# Point mutations in a minibinder against a bacterial TetR/AcrR family regulator

Target sequence: MPRRAAHEPGTRGPEATRRRILEAAIEVFAEKGYHETAVDDIVRASDTSKGAVYFHFPNKQGIFAVLVNELTKMLAQRVERSIAREQGAVAKMDAALSTVMDIFTRHRKLSRILFVEVLGAGRSCDRKLIDIHARFAQIIRRHLDEAVADGSIPPIDTEMAAYAWFGAINEIVTRWLYAEKPQPLTTVTPELRALLLRSVGVSPEYQSHINQSPEAIDDGF

Starting binder sequence: GEEESELQYEVAERLDFVYIMFRMVKDDNKDEEDNEELEELYEEFLENFKEFSVKNPEEALEFLDELFELIMDGDFEGIKEKMAEFV

Modelled complex:
């Protein structure tokens, strides 16, 4: 039987063990990928017993689903806070994109889990346990719907546009993750932003006007 | 009540993931003296924050979201200052 971690009072008990398992899982999934990871790899990396891991999680799919759902929820909340600081639907979309790109450039392991391992695992895992596509698309769609409602963009199929936006972002992040010496994602953000805004009907003229005047302007398409 | 219990559960989960992310960001920091200070601050922060979070779960969630923002930005001085509010 492996010995439990010694003499850290705030880290004993079932809750502390669960945290160690999830922390180890992030490292292992980011390094080896979801499909190459075995539960035993997580057991070893967490310095716990196999019994302790199975007490908390039925299988590696369960570990991965908990990790992805919580990270996605926290990131969505972080993005919503950035959006709340802005006025106007276009400025809100800009803030969301800039925030996401900055976060992922700073946190390569997180980006790999959310954009490579989730998408790769989604076809082999229960989609109800891993629904990052739905969460990101829902955030995108909600803000596109608001932009339609306030006249910032023309009426469009916002569901289709949200999936197209997610696909574009995913491709850019994925290519960056496989680059040998990546430049920060923030270096491509201005051009990606311009492309995405044009795709939903925001003209370069309107976009330029909004950027120069932070107050909302309700006269450009 | 049931809403308060749900909120306490949410606080506990968010604290777990804030800690996990804090550990990941700290491990990328090359300044070992800085990392030792961060670790000591976290232990003291956690002891005091747990009691606060039981009595003030909504405020605890907002605090954790702010701390998470600093962690994701890699702002080590901001992290220290934020945790020190509970030291």
């Amino acid at each position: 039987m492996p010995r439990r971690a010694a003499h850290e009072p705030g880290t004993r008990g079932p809750e502390a063990t669960r945290r160690r398992i999830l922390e180890a899982a992030i490292e292992v999934f980011a390094e080896k990928g979801y499909h190459e990871t075995a539960v035993d790899d997580i057991v070893r990396a967490s310095d716990t017993s196999k019994g302790a891991v199975y007490f908390h999680f039925p299988n590696k799919q369960g570990i991965f689903a908990v990790l992805v759902n919580e990270l996605t929820k926290m990131l969505a909340q972080r993005v919503e806070r950035s959006i709340a600081r802005e006025q106007g639907a276009v400025a809100k979309m800009d803030a969301a994109l800039s925030t996401v790109m900055d976060i992922f450039t700073r946190h390569r392991k997180l980006s790999r889990i959310l954009f490579v391992e989730v998408l790769g695992a989604g076809r082999s895992c229960d989609r109800k346990l891993i629904d990052i596509h739905a969460r990101f698309a829902q955030i995108i769609r909600r803000h596109l719907d608001e932009a339609v409602a306030d006249g910032s963009i023309p009426p469009i199929d916002t569901e289709m546009a949200a999936y197209a936006w997610f696909g574009a972002i995913n491709e850019i992040v994925t290519r960056w993750l496989y680059a040998e010496k990546p430049q920060p994602l923030t270096t491509v953000t201005p051009e990606l932003r311009a492309l995405l805004l044009r795709s939903v009907g925001v003209s370069p003229e309107y976009q330029s006007h909004i950027n120069q005047s932070p107050e909302a302007i309700d006269d450009g398409f | 009540g049931e809403e308060e219990s749900e909120l306490q559960y949410e606080v506990a989960e968010r604290l777990d993931f804030v800690y996990i992310m804090f550990r990941m960001v700290k491990d990328d920091n090359k300044d070992e003296e800085d990392n030792e200070e961060l670790e000591e601050l976290y232990e003291e922060f956690l002891e005091n924050f747990k009691e606060f979070s039981v009595k003030n779960p909504e405020e605890a969630l907002e605090f954790l979201d702010e701390l998470f923002e600093l962690i994701m930005d890699g702002d080590f001085e901001g992290i220290k200052e934020k945790m020190a509010e509970f030291v």

The target was a bacterial transcriptional regulator of the TetR/AcrR family, and the site lay almost entirely on its helices. A hydrophobic patch including Leu22, Ile26, Val66, Leu67, Leu71, Met74 and Leu75 was bordered by acidic residues (Glu23, Glu27, Glu70), by arginines (Arg18, Arg19, Arg78, Arg81, Arg85) and by His107 in a loop. The 87-residue binder faced this surface with its first and third helices.

All structures were modelled, and every effect on binding is a prediction drawn from them, not a measurement. Each variant carried one binder mutation and was compared with the reference, the best design up to that point, which was initially the starting binder.

1. Asp65 to Ala, in the binder's third helix, made predicted binding much stronger. Both side chains only grazed target Gln77 and Arg81, so the local contacts did not explain the gain. New contacts appeared on the first helix instead: binder Glu13 and Arg14 formed salt bridges with target Arg18 and Glu70, respectively, and binder Phe17 reached target Val66. The smaller, helix-favoring alanine may have let the binder settle better as a whole. This variant became the reference.

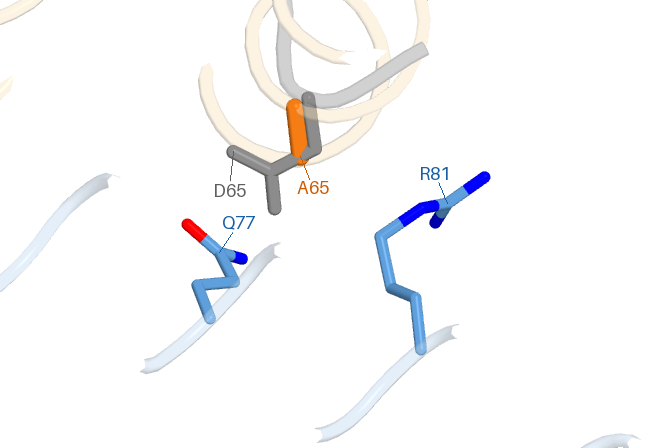
Binder Asp65 (gray) to Ala (orange), with target Gln77 and Arg81 in blue. These views use one predicted model apiece and draw its polar contacts as dashes; the discussion ignores those that don't recur across predictions.

2. Glu69 to Asp, also in the third helix, left predicted affinity essentially unchanged. The shorter acid still lay against target Arg78 and paired with Arg78 and Arg81, but no longer reached Arg85. Binder Glu62 lost its salt bridge to target Arg81, while binder Met72 gained contact with target Ile103. These changes were apparently minor or offsetting, and Glu69 was retained.

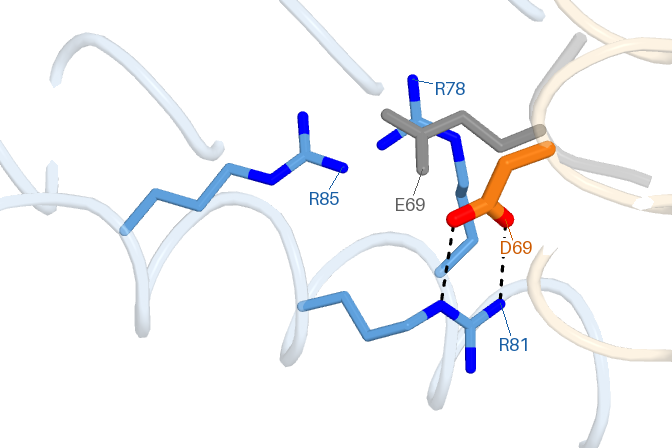
Binder Glu69 to Asp, with target Arg78, Arg81 and Arg85.

3. Asp27 to Lys, in the first helix, was expected to enhance affinity. The aspartate had made no persistent contact in the reference, whereas the lysine formed salt bridges with target Glu23 and Glu27. A long, positive side chain probably suited this acidic edge better than a short, negative one. The mutation joined Ala65 in the new reference.

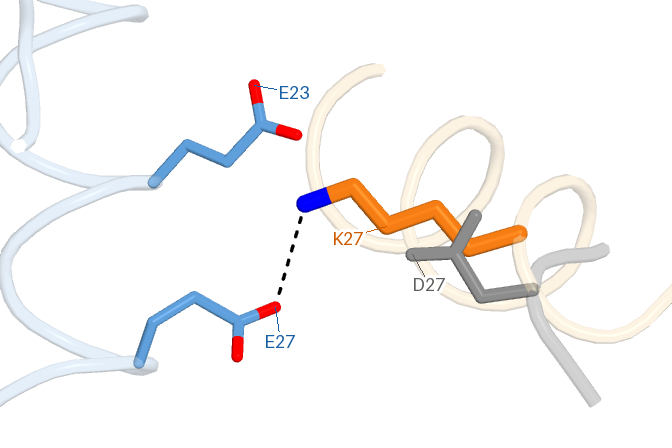
Binder Asp27 to Lys, with target Glu23 and Glu27.

4. With Glu13 to Asp, in the first helix, predicted affinity was lower. The salt bridge to target Arg18 survived, but the side chain no longer rested against target Glu70, and binder Lys27 lost its pairing with target Glu23. Since the charge was unchanged, the extra methylene of glutamate seemed to matter. Glu13 stayed.

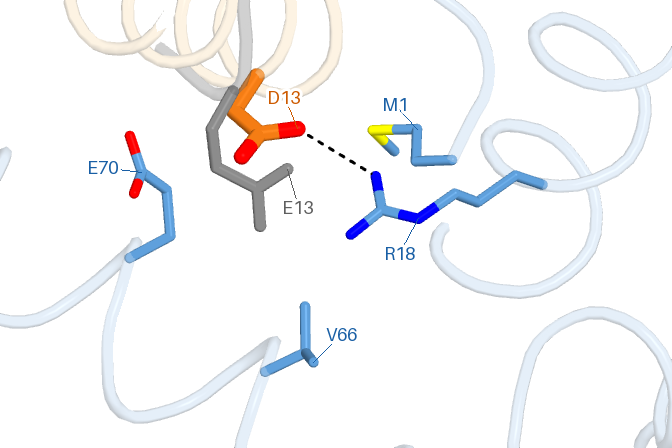
Binder Glu13 to Asp, with target Arg18, Val66 and Glu70.

5. Gly74 to Asn, in the loop after the third helix, was predicted to be tolerated, with no clear benefit. Glycine had no lasting contact with the target, and asparagine merely brushed target Arg106 and His107. The backbone hydrogen bond between binder Asp73 and target Arg106 disappeared, as did the bridge from binder Lys27 to target Glu23, apparently at little cost. The reference was unchanged.

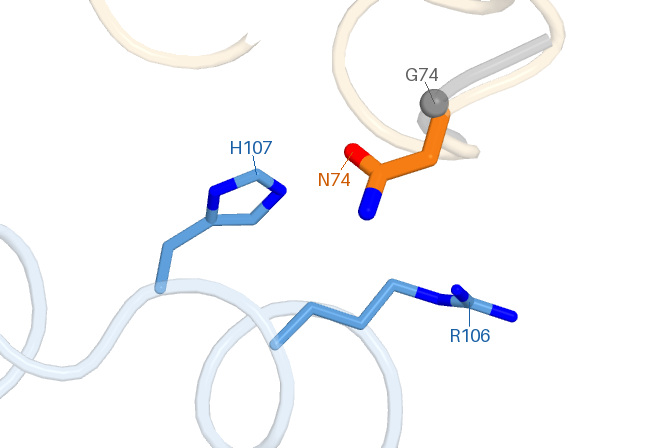
Binder Gly74 to Asn, with target Arg106 and His107.

6. Met72 to Leu, near the end of the third helix, gave about the same predicted binding. Leucine preserved the packing and backbone hydrogen bond with target His107 and also met target Leu75, Arg78 and Ile103. However, binder Phe68 lost contact with target Arg78, and binder Lys27 its bridge to target Glu23. Packing may have been redistributed more than improved, and the mutation was not adopted.

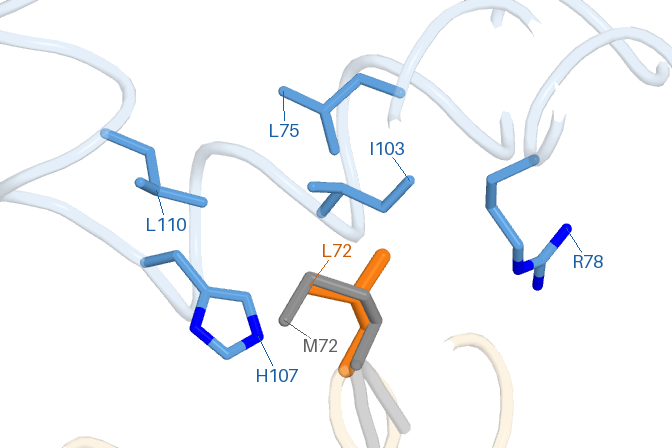
Binder Met72 to Leu, with target Leu75, Arg78, Ile103, His107 and Leu110.

7. Arg14 to Asn, in the first helix, was predicted to be severely damaging. Arginine had formed a salt bridge with target Glu70, lain against Met74 and hydrogen-bonded to Gln77. Asparagine kept only the Met74 contact, presumably lacking the charge and reach for the polar partners. The reference kept Arg14.

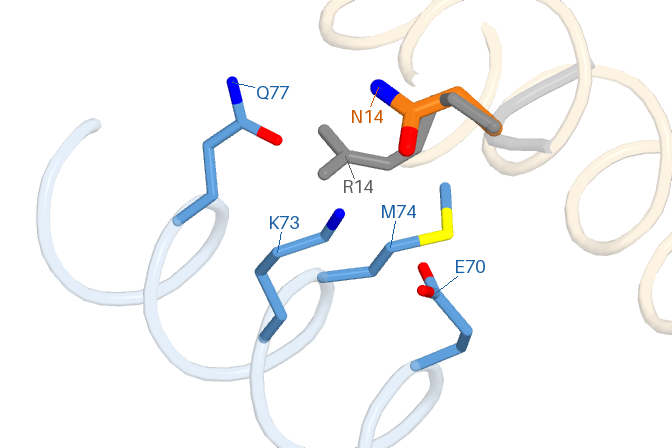
Binder Arg14 to Asn, with target Glu70, Lys73, Met74 and Gln77.

8. Met24 to Gln, further along the first helix, was predicted to be neutral. Packing against target Ile26 and Lys109 gave way to a hydrogen bond with target Glu27, and binder Lys27 again parted from target Glu23. This mixed nonpolar and charged surface seemed to accept either kind of interaction. Met24 remained in place.

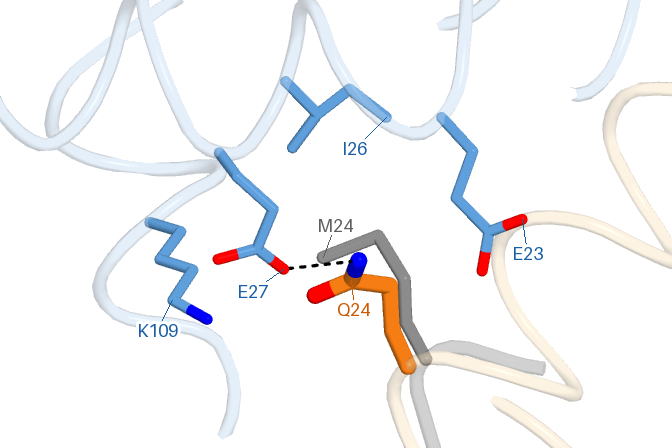
Binder Met24 to Gln, with target Glu23, Ile26, Glu27 and Lys109.

9. The Arg14 to Glu variant was expected to be a much weaker binder. Glutamate still hydrogen-bonded to target Gln77, but the Glu70 salt bridge and Met74 packing were gone. Neighboring binder Glu13 also switched partners, from target Arg18 to Lys73. A negative charge was probably ill suited to the vicinity of target Glu70, and the variant was set aside.

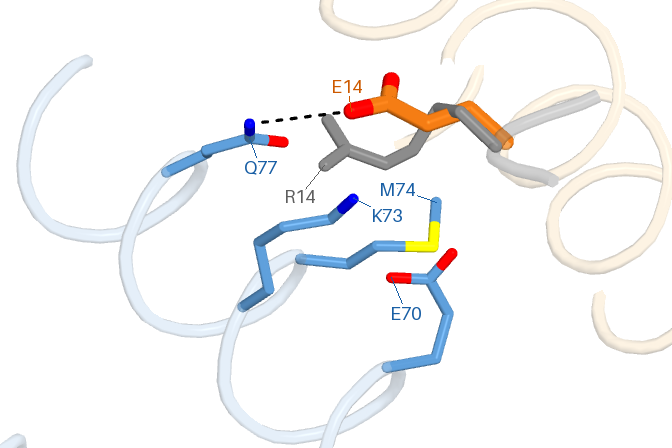
Binder Arg14 to Glu, with target Glu70, Lys73, Met74 and Gln77.

10. Phe68 to Val, in the third helix, lowered predicted affinity sharply. The aromatic ring had covered target Met74, Leu75 and Arg78. The variant could not be placed reliably on the target, so its contacts were unknown. A small, branched side chain would plausibly leave that surface uncovered, and valine also favors helices less. Phe68 was kept.

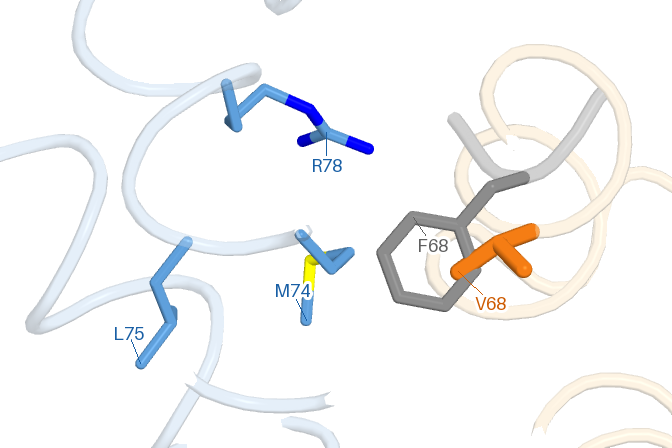
Binder Phe68 to Val, with target Met74, Leu75 and Arg78.

11. Arg14 to Val was expected to reduce affinity. Valine could not replace the polar bonds to target Glu70 and Gln77 and scarcely reached Met74, which likely accounted for the loss. The contacts did not explain why it cost less than asparagine or glutamate. The mutation was not carried forward.

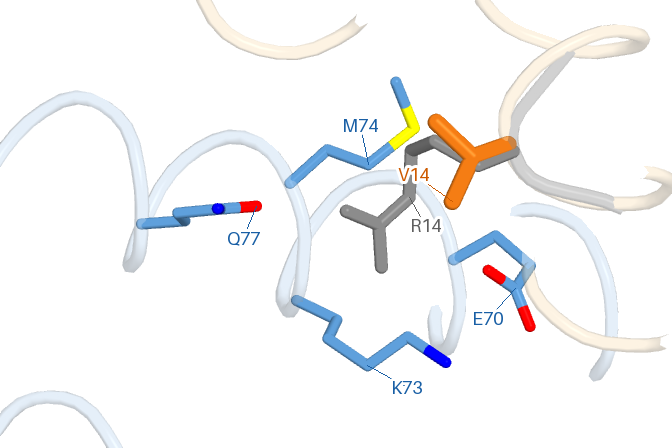
Binder Arg14 to Val, with target Glu70, Lys73, Met74 and Gln77.

12. For Arg14 to Phe, predicted binding was much weaker. The ring lay against target Met74 but supplied neither the salt bridge to Glu70 nor the hydrogen bond to Gln77. Bulk alone therefore seemed insufficient. Every replacement here had lost the Glu70 pairing, which suggested that a positive charge at the right distance mattered. Arginine stayed.

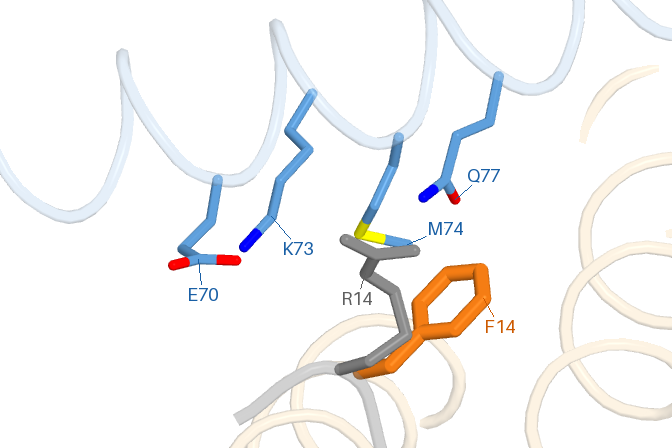
Binder Arg14 to Phe, with target Glu70, Lys73, Met74 and Gln77.

13. Phe17 to Lys, in the first helix, was predicted to be highly damaging. Phenylalanine had nestled among target Leu22, Val66, Leu67, Glu70, Leu71 and Met74. No dependable bound arrangement emerged for the variant. Burying a charge in this largely nonpolar pocket was probably too costly, even with target Glu70 nearby, and the reference stood.

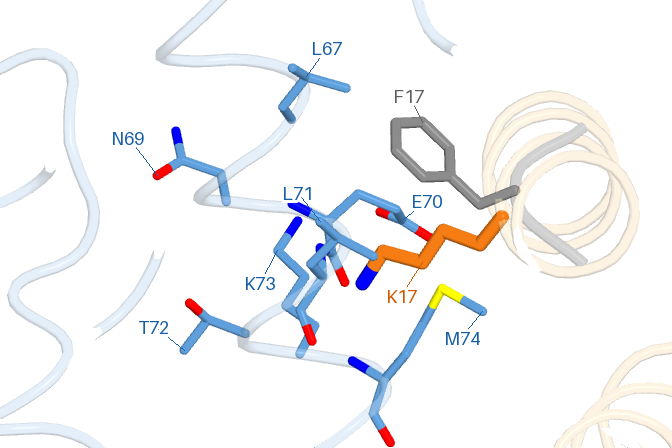
Binder Phe17 to Lys, superimposed on the reference pose, with target Leu67, Glu70, Leu71 and Met74 among the residues drawn.

14. Phe17 to Leu gave a far lower predicted affinity. Leucine held on to target Glu70 and Met74 but lost Leu22, Val66, Leu67 and Leu71. Hydrophobic character was apparently not enough without the size and flat shape of the ring. The variant was discarded.

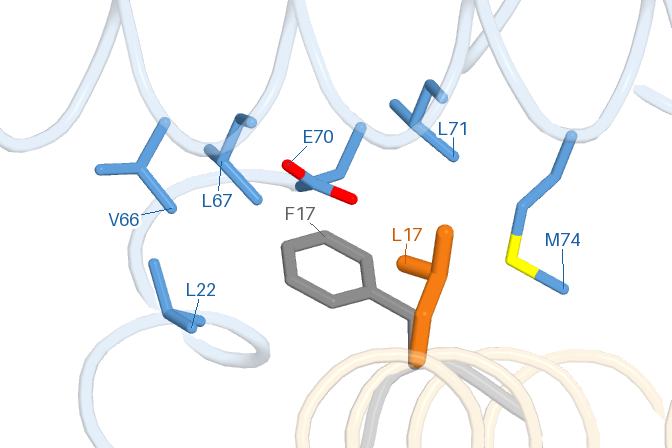
Binder Phe17 to Leu, with target Leu22, Val66, Leu67, Glu70, Leu71 and Met74.

15. Ala65 to Trp was expected to reduce affinity greatly. In the current reference, alanine sat against target Arg81, whereas the position of the tryptophan variant on the target was too uncertain to interpret. The large indole may have crowded a place where the helices approached closely, consistent with alanine faring better than aspartate. Ala65 was retained.

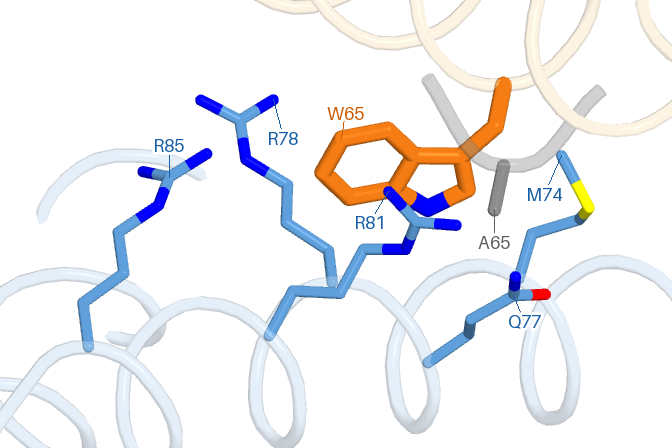
Binder Ala65 to Trp, with target Met74, Gln77, Arg78, Arg81 and Arg85.

16. Arg23 to Tyr, in the first helix, made predicted binding far weaker. Tyrosine leaned on target Glu23 as arginine had, but could not form its salt bridge, and binder Lys27 lost its own bridge to that glutamate. Because the latter loss had been tolerated in other variants, removal of the arginine's charge was the likelier cause. The binder kept Arg23.

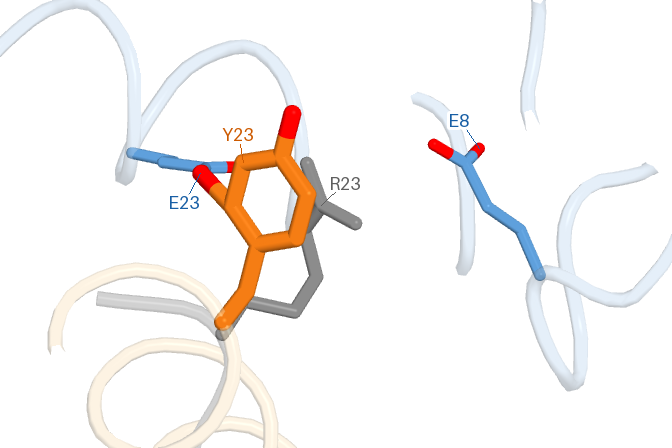
Binder Arg23 to Tyr, with target Glu8 and Glu23.

17. The Phe17 to Gln variant was expected to be a far weaker binder. Modelling gave no trustworthy complex from which to read new contacts. A flexible, polar amide was presumably a poor substitute for the ring that had filled the pocket around target Leu22, Leu71 and Met74. The mutation was not adopted.

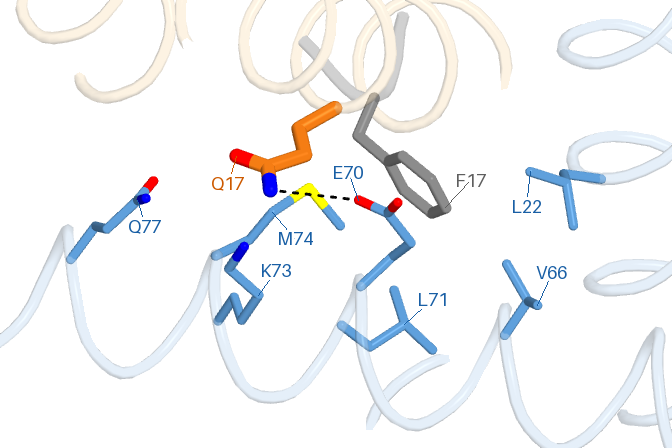
Binder Phe17 to Gln, with target Leu22, Val66, Glu70, Leu71 and Met74 among the residues drawn.

The best design overall was variant 3, which combined Asp65 to Ala with Asp27 to Lys. Its predicted binding was much stronger than that of the starting binder, and its interface was modelled with confidence.

Final binder sequence: GEEESELQYEVAERLDFVYIMFRMVKKDNKDEEDNEELEELYEEFLENFKEFSVKNPEEALEFLAELFELIMDGDFEGIKEKMAEFV

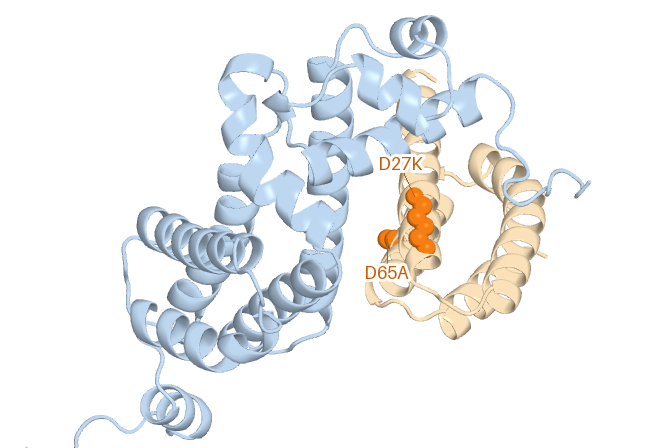
The final complex, with the target in pale blue, the binder in pale orange, and binder Lys27 and Ala65 as orange spheres.

Taken together, the predictions favored an aromatic core ringed by complementary charges. Binder Phe17 filled the pocket around target Leu22 and Leu71, while binder Phe68 covered target Met74 and Leu75. Long, positive side chains were preferred at binder position 14, facing target Glu70, and at positions 23 and 27, facing the acidic patch of target Glu23 and Glu27. Opposite the target's arginines, binder position 13 favored glutamate over aspartate, whereas position 69 accepted either. Position 65 did best with a small alanine, and positions 24, 72 and 74 tolerated the substitutions tried. The predictions argued against shrinking either aromatic residue, placing a polar or charged group at position 17, replacing the arginine at 14 or 23, and adding bulk at 65.